The target was a putative pterin-4-alpha-carbinolamine dehydratase from Micrococcales.

Target sequence: MTAFTGQELTDTLNDKGLTDWKPQGDAIGTRLLTGDFATGLDLVNKIGAAAEEAGHHPDITLTFPHVDIQLTSHDTGAVTERDLDLAGTISKLAASAGVKADPNAD

Starting minibinder: DSSKKYRVEILIPLGDSSFSVKAIGPTKKHVKQLIEFAKNIFSADNRKKGKKVKSRAKSKDGKLYFILSNDDKVAGRVVIEEEN

All structures and outcomes here are predictions, with no measurement of affinity behind them.

## Mutant 1: D45->H

D45, in the binder's first helix, lay against target E52, putting two negative charges close together. With histidine there, the design ranked higher. H45 kept the contact and hydrogen-bonded to E52, so the gain probably came from trading repulsion for a favorable polar interaction. This mutant became the baseline.

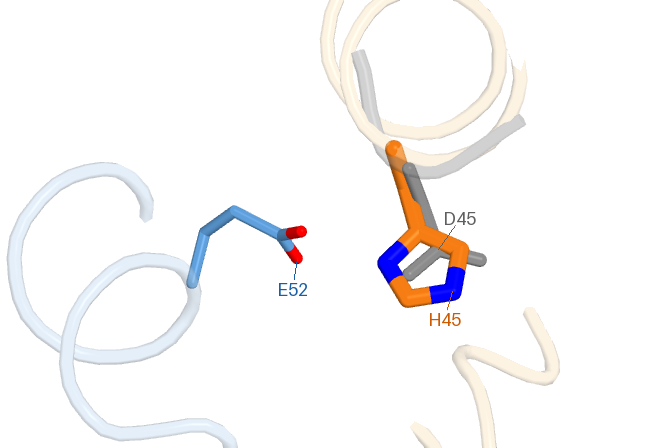
Binder D45->H beside target E52, with the old side chain gray, the new one orange and target residues blue. Here and below, any dashes link polar atoms that lie close in one sampled model; the text goes by what most predictions agree on, which may be fewer bonds.

## Mutant 2: V21->Y

V21, on the binder's second strand, rested against target I60. The mutant ranked far lower, and no reliable binding arrangement was predicted. With no new contacts to inspect, one can only infer that tyrosine was too large for a space that suited valine.

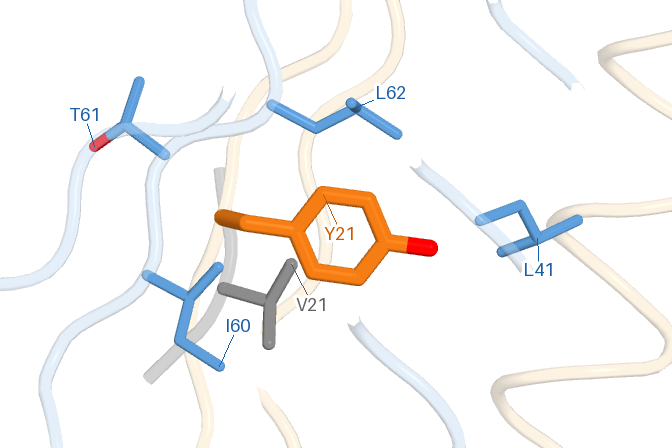
Binder V21->Y with target L41, I60, T61 and L62.

## Mutant 3: S20->K + F37->S + H45->Y

Binder S20 touched target D59 and shared a backbone hydrogen bond with target I60. In the binder's first helix, F37 covered target V44 and N45, while H45 hydrogen-bonded to target E52. Together the substitutions ranked lower.

K20 preserved the serine's contacts, but S37 offered only a hydrogen bond to N45, and Y45 touched E52 without bonding. Binder H30 gained target L41, while binder S17 and F19 lost some packing. Reduced nonpolar coverage and the missing E52 bond were both plausible causes.

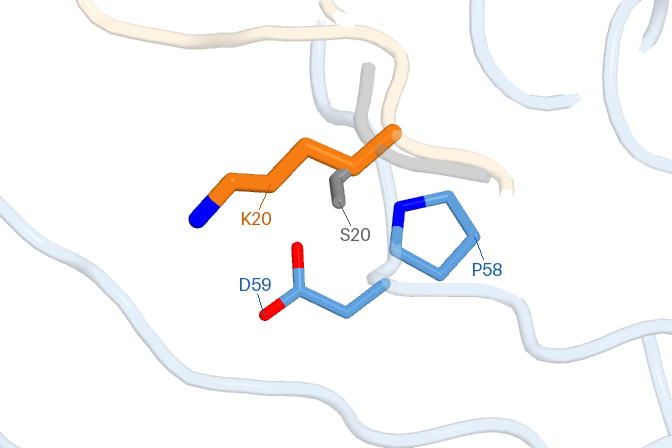
Binder S20->K with target P58 and D59.

## Mutant 4: I24->H

Binder I24, on the second strand, made a backbone hydrogen bond to target L62 and leaned on target T63. The ranking was essentially unchanged. Histidine kept both interactions, suggesting that the backbone mattered more here than the side chain. The baseline retained isoleucine.

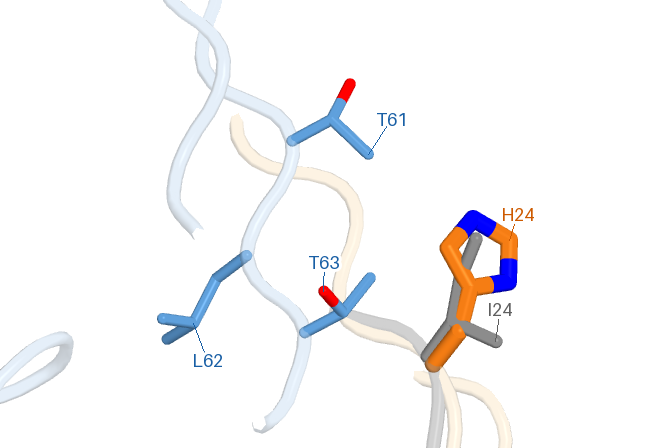
Binder I24->H with target T61, L62 and T63.

## Mutant 5: S18->H

S18, in the binder loop before the second strand, only grazed target H57 and P58. This mutant ranked about level with the baseline. H18 reached target H74, but the added contact brought no evident benefit, and the substitution was not kept.

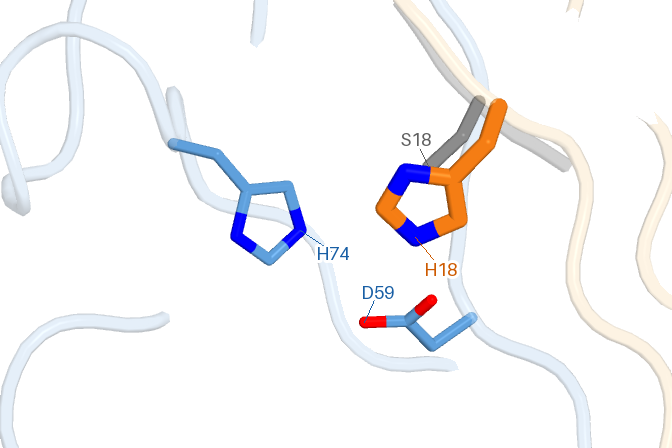
Binder S18->H with target D59 and H74.

## Mutant 6: F19->M + S20->T + A23->R

All three positions lay on the binder's second strand. F19 sat against target G48, H57, P58 and I60, S20 met target D59 and the I60 backbone, and A23 touched target F37. The combination ranked lower.

M19 held only G48 and H57. T20 added a hydrogen bond to D59, and R23 extended to target L62 and T63. Nearby, binder I24 lost its backbone bond to L62 and its contact with T63, and binder P26 left target F37. Arginine may have pried the strands apart, or methionine may have filled the aromatic ring's space poorly. Neither was tested alone.

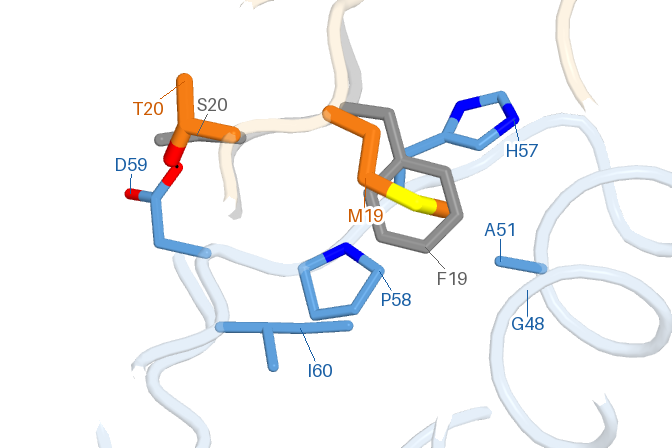
Binder F19->M + S20->T with target G48, A51, H57, P58, D59 and I60.

## Mutant 7: L14->I + A23->K + K48->Y

Binder loop residue L14 touched target H57, strand residue A23 touched target F37, and helix residue K48 formed a salt bridge with target E52. The design fell far below the baseline, with no dependable model of the complex. A long, charged side chain at position 23 and the removal of the salt bridge were both suspects, but their effects could not be separated from that of L14->I.

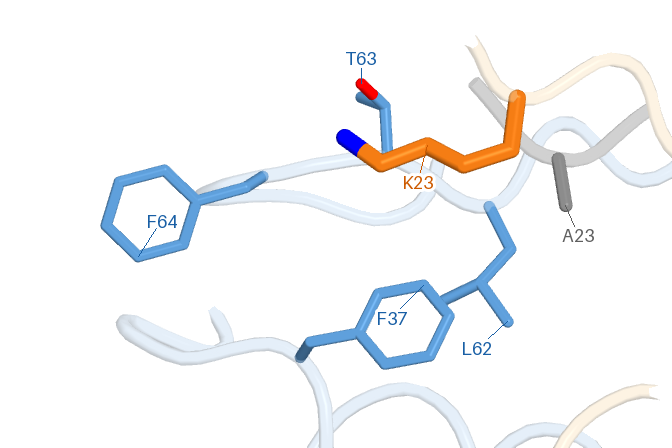
Binder A23->K with target F37, L62, T63 and F64.

## Mutant 8: S17->K

Binder loop residue S17 nestled against target H57, hydrogen-bonding to its side chain and backbone. Lysine ranked lower. It gave up those interactions and merely brushed target D75, while binder S20 lost contact with target D59. The long, positive side chain apparently could not replace a short hydrogen-bond acceptor.

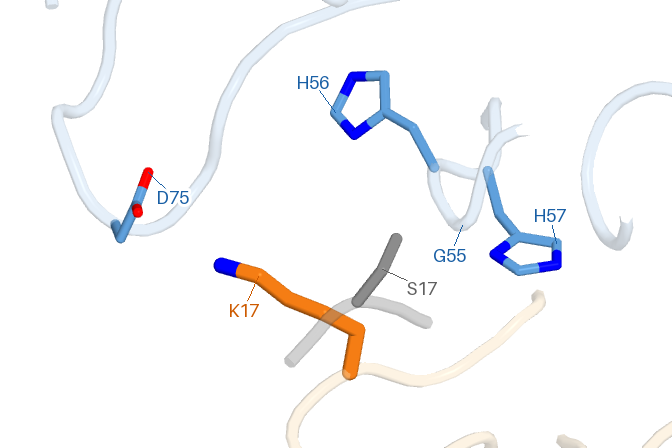
Binder S17->K with target G55, H56, H57 and D75.

## Mutant 9: S17->D

The same binder serine, with its hydrogen bonds to target H57, was next replaced by aspartate. The mutant ranked higher and became the baseline. D17 made the same kinds of contact, so the contacts alone did not explain the gain. A carboxylate may simply be a better acceptor than a hydroxyl for the histidine and its backbone NH.

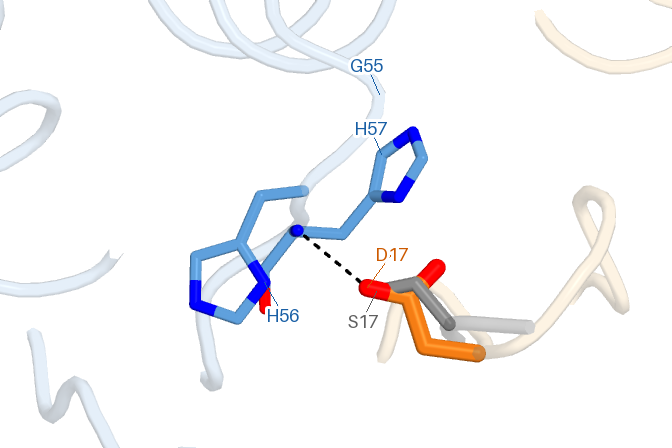
Binder S17->D with target G55, H56 and H57.

## Mutant 10: F37->H

Binder F37 lay across V44 and N45 on the target's helix. Histidine in its place ranked far lower. H37 touched target L41 and hydrogen-bonded to N45 but lost V44. As with the earlier serine, a polar bond seemed a poor exchange for a large hydrophobic ring reaching V44.

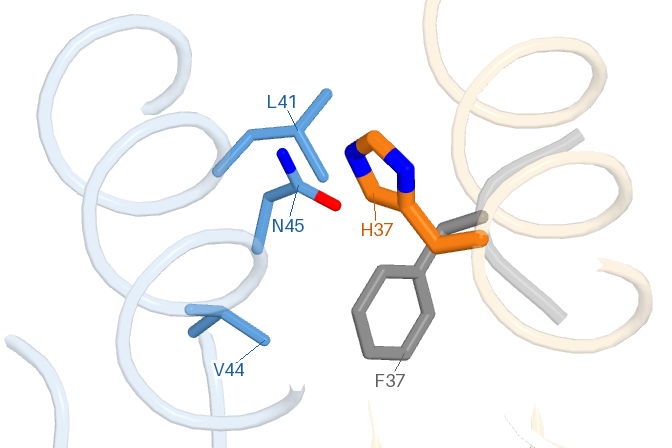
Binder F37->H with target L41, V44 and N45.

## Mutant 11: K22->R + A23->G + K48->R

Binder K22 made backbone hydrogen bonds to target I60 and L62, A23 touched target F37 and L62, and K48 paired with target E52. This set ranked lower.

Both arginines preserved the old interactions. R22 added a hydrogen bond to target T61, which binder I24 now also touched. G23, however, scarcely reached L62. Losing alanine's methyl group and loosening the strand was a plausible cause, though glycine was never tried alone.

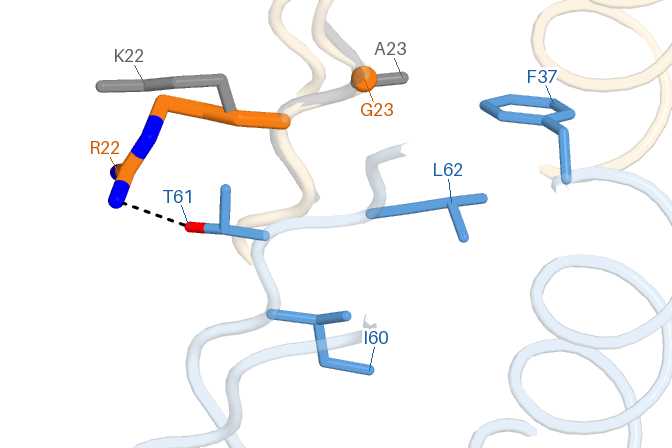
Binder K22->R + A23->G with target F37, I60, T61 and L62.

## Mutant 12: D17->V + S20->G + F37->L

Binder D17 hydrogen-bonded to target H57, S20 paired with the backbone of target I60, and F37 covered target V44 and N45. The ranking dropped sharply.

V17 made no lasting contact, G20 kept the backbone bond, and L37 reached only N45. Binder F19 also lost target P58, and binder L34 lost target F37. Giving up the H57 bonds and the V44 contact together probably accounted for much of the drop.

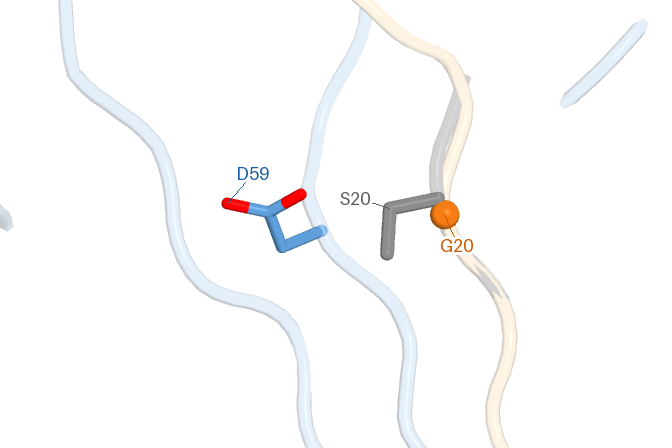
Binder S20->G with target D59.

## Mutant 13: H45->Q

Binder H45 lay against target E52 and hydrogen-bonded to it. The glutamine version ranked lower. Q45 kept both interactions, but binder K48 lost its salt bridge to E52. A hydrogen bond alone therefore seemed insufficient, and histidine may have better allowed the lysine to share the glutamate.

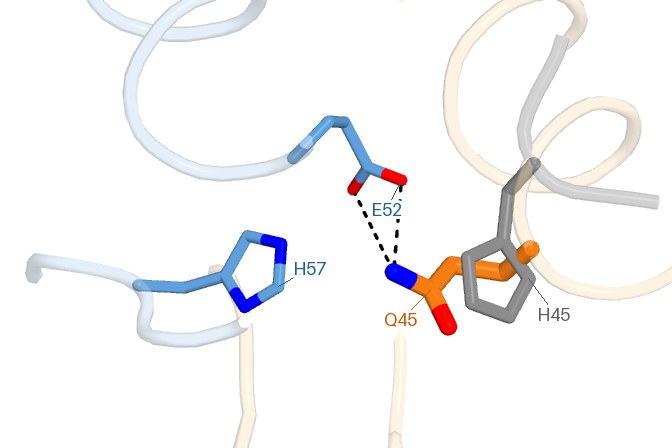
Binder H45->Q with target E52 and H57.

## Mutant 14: H30->Y

H30, in the binder's first helix, touched target F37. Tyrosine ranked higher and was carried forward. Y30 kept that contact and extended to target A38, although binder L34 lost its contact with target F37. The larger ring likely covered this nonpolar patch more fully.

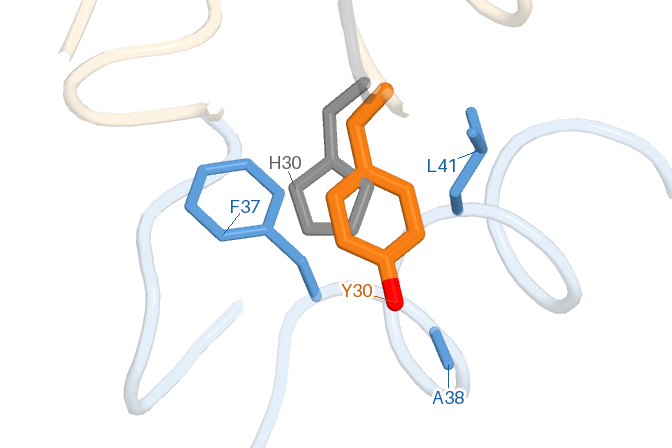
Binder H30->Y with target F37, A38 and L41.

## Mutant 15: A23->F

In this baseline, binder A23 rested against target L62. The mutant ranked much lower. F23 touched both L62 and target F37, but binder S20, P26 and L34 lost their contacts with target D59, F37 and L41, respectively. The ring probably acted as a wedge, consistent with the poor results of the mutants carrying arginine or lysine here.

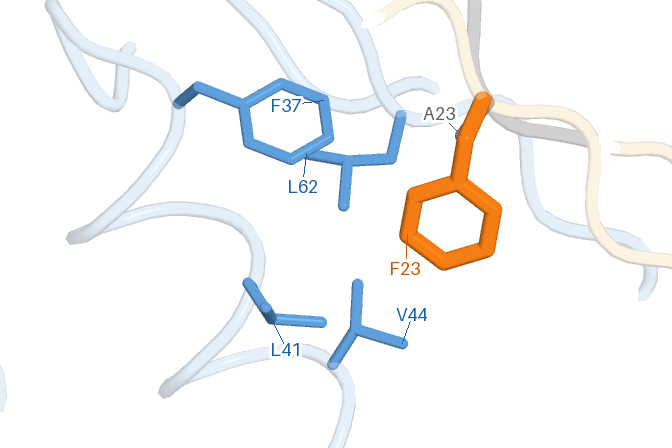
Binder A23->F with target F37, L41, V44 and L62.

## Mutant 16: K5->R + S18->P + P26->A

Binder loop residue K5 had no persistent contact with the target. S18 lightly brushed target H57, P58 and H74, and P26, on the second strand, touched target F37. The combination ranked higher, and all three substitutions entered the baseline.

R5 stayed clear of the target, P18 settled against H74, and A26 kept the contact with target F37. Binder D17 also gained target H56. Proline may have stiffened the loop in a useful shape, or alanine may have suited the strand better, but no substitution could be credited individually.

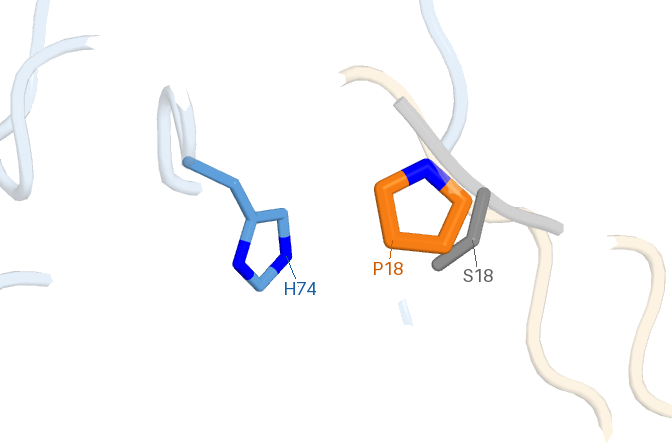
Binder S18->P with target H74.

## Mutant 17: I35->V

I35, in the binder's first helix, did not consistently touch the target. The ranking hardly moved. V35 likewise stayed out of the interface, while binder Y30 gained target L41 and binder F19 lost target G48. This conservative substitution appeared neutral and was not kept.

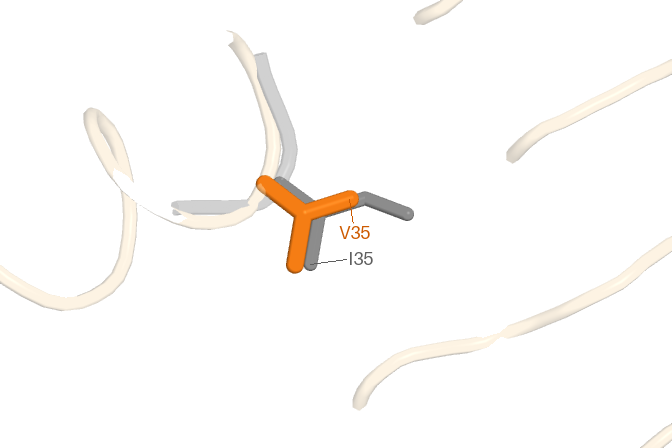
Binder I35->V, with no target residue near enough to be drawn.

## What the predictions favor

The best design was mutant 16, which carried K5->R + S17->D + S18->P + P26->A + H30->Y + D45->H. It ranked far higher than the start, and its interface was predicted with confidence.

Final sequence: DSSKRYRVEILIPLGDDPFSVKAIGATKKYVKQLIEFAKNIFSAHNRKKGKKVKSRAKSKDGKLYFILSNDDKVAGRVVIEEEN

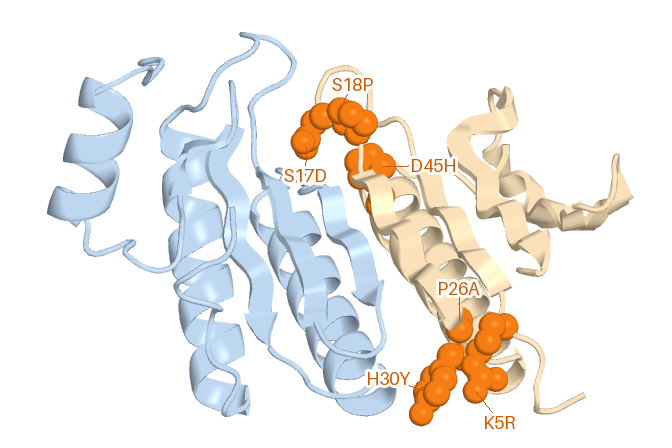
The final complex, with the target pale blue, the binder pale orange and side chains that differ from the start as orange spheres.

The predictions favor a binder strand paired with the target's D59 to T63 strand, through backbone hydrogen bonds from binder positions 20, 22 and 24 to target I60 and L62. Along it they favor the compact nonpolar side chains of V21 and A23, and disfavor bulky rings at either site. Glycine at 23 and methionine in place of the broadly contacting F19 were also doubtful, though tried only in combinations. Position 24 tolerated histidine.

Against the target's helix, the models favor large aromatic side chains: binder Y30 over target F37 and A38, and binder F37 over target V44, N45 and G48. Binder Q33 and L34 covered target L41 between them. Every replacement of binder F37 lost V44 and came in a lower-ranking design.

At the polar sites, the predictions favor a short acceptor at binder 17, with aspartate the best tried, for target H56 and H57. Lysine there is disfavored. Beside target E52, they favor histidine at binder 45 over aspartate or glutamine, with K48 nearby, which in the final model bonded to the E52 backbone. Added hydrogen bonds or bulk are not expected to help when they displace these contacts.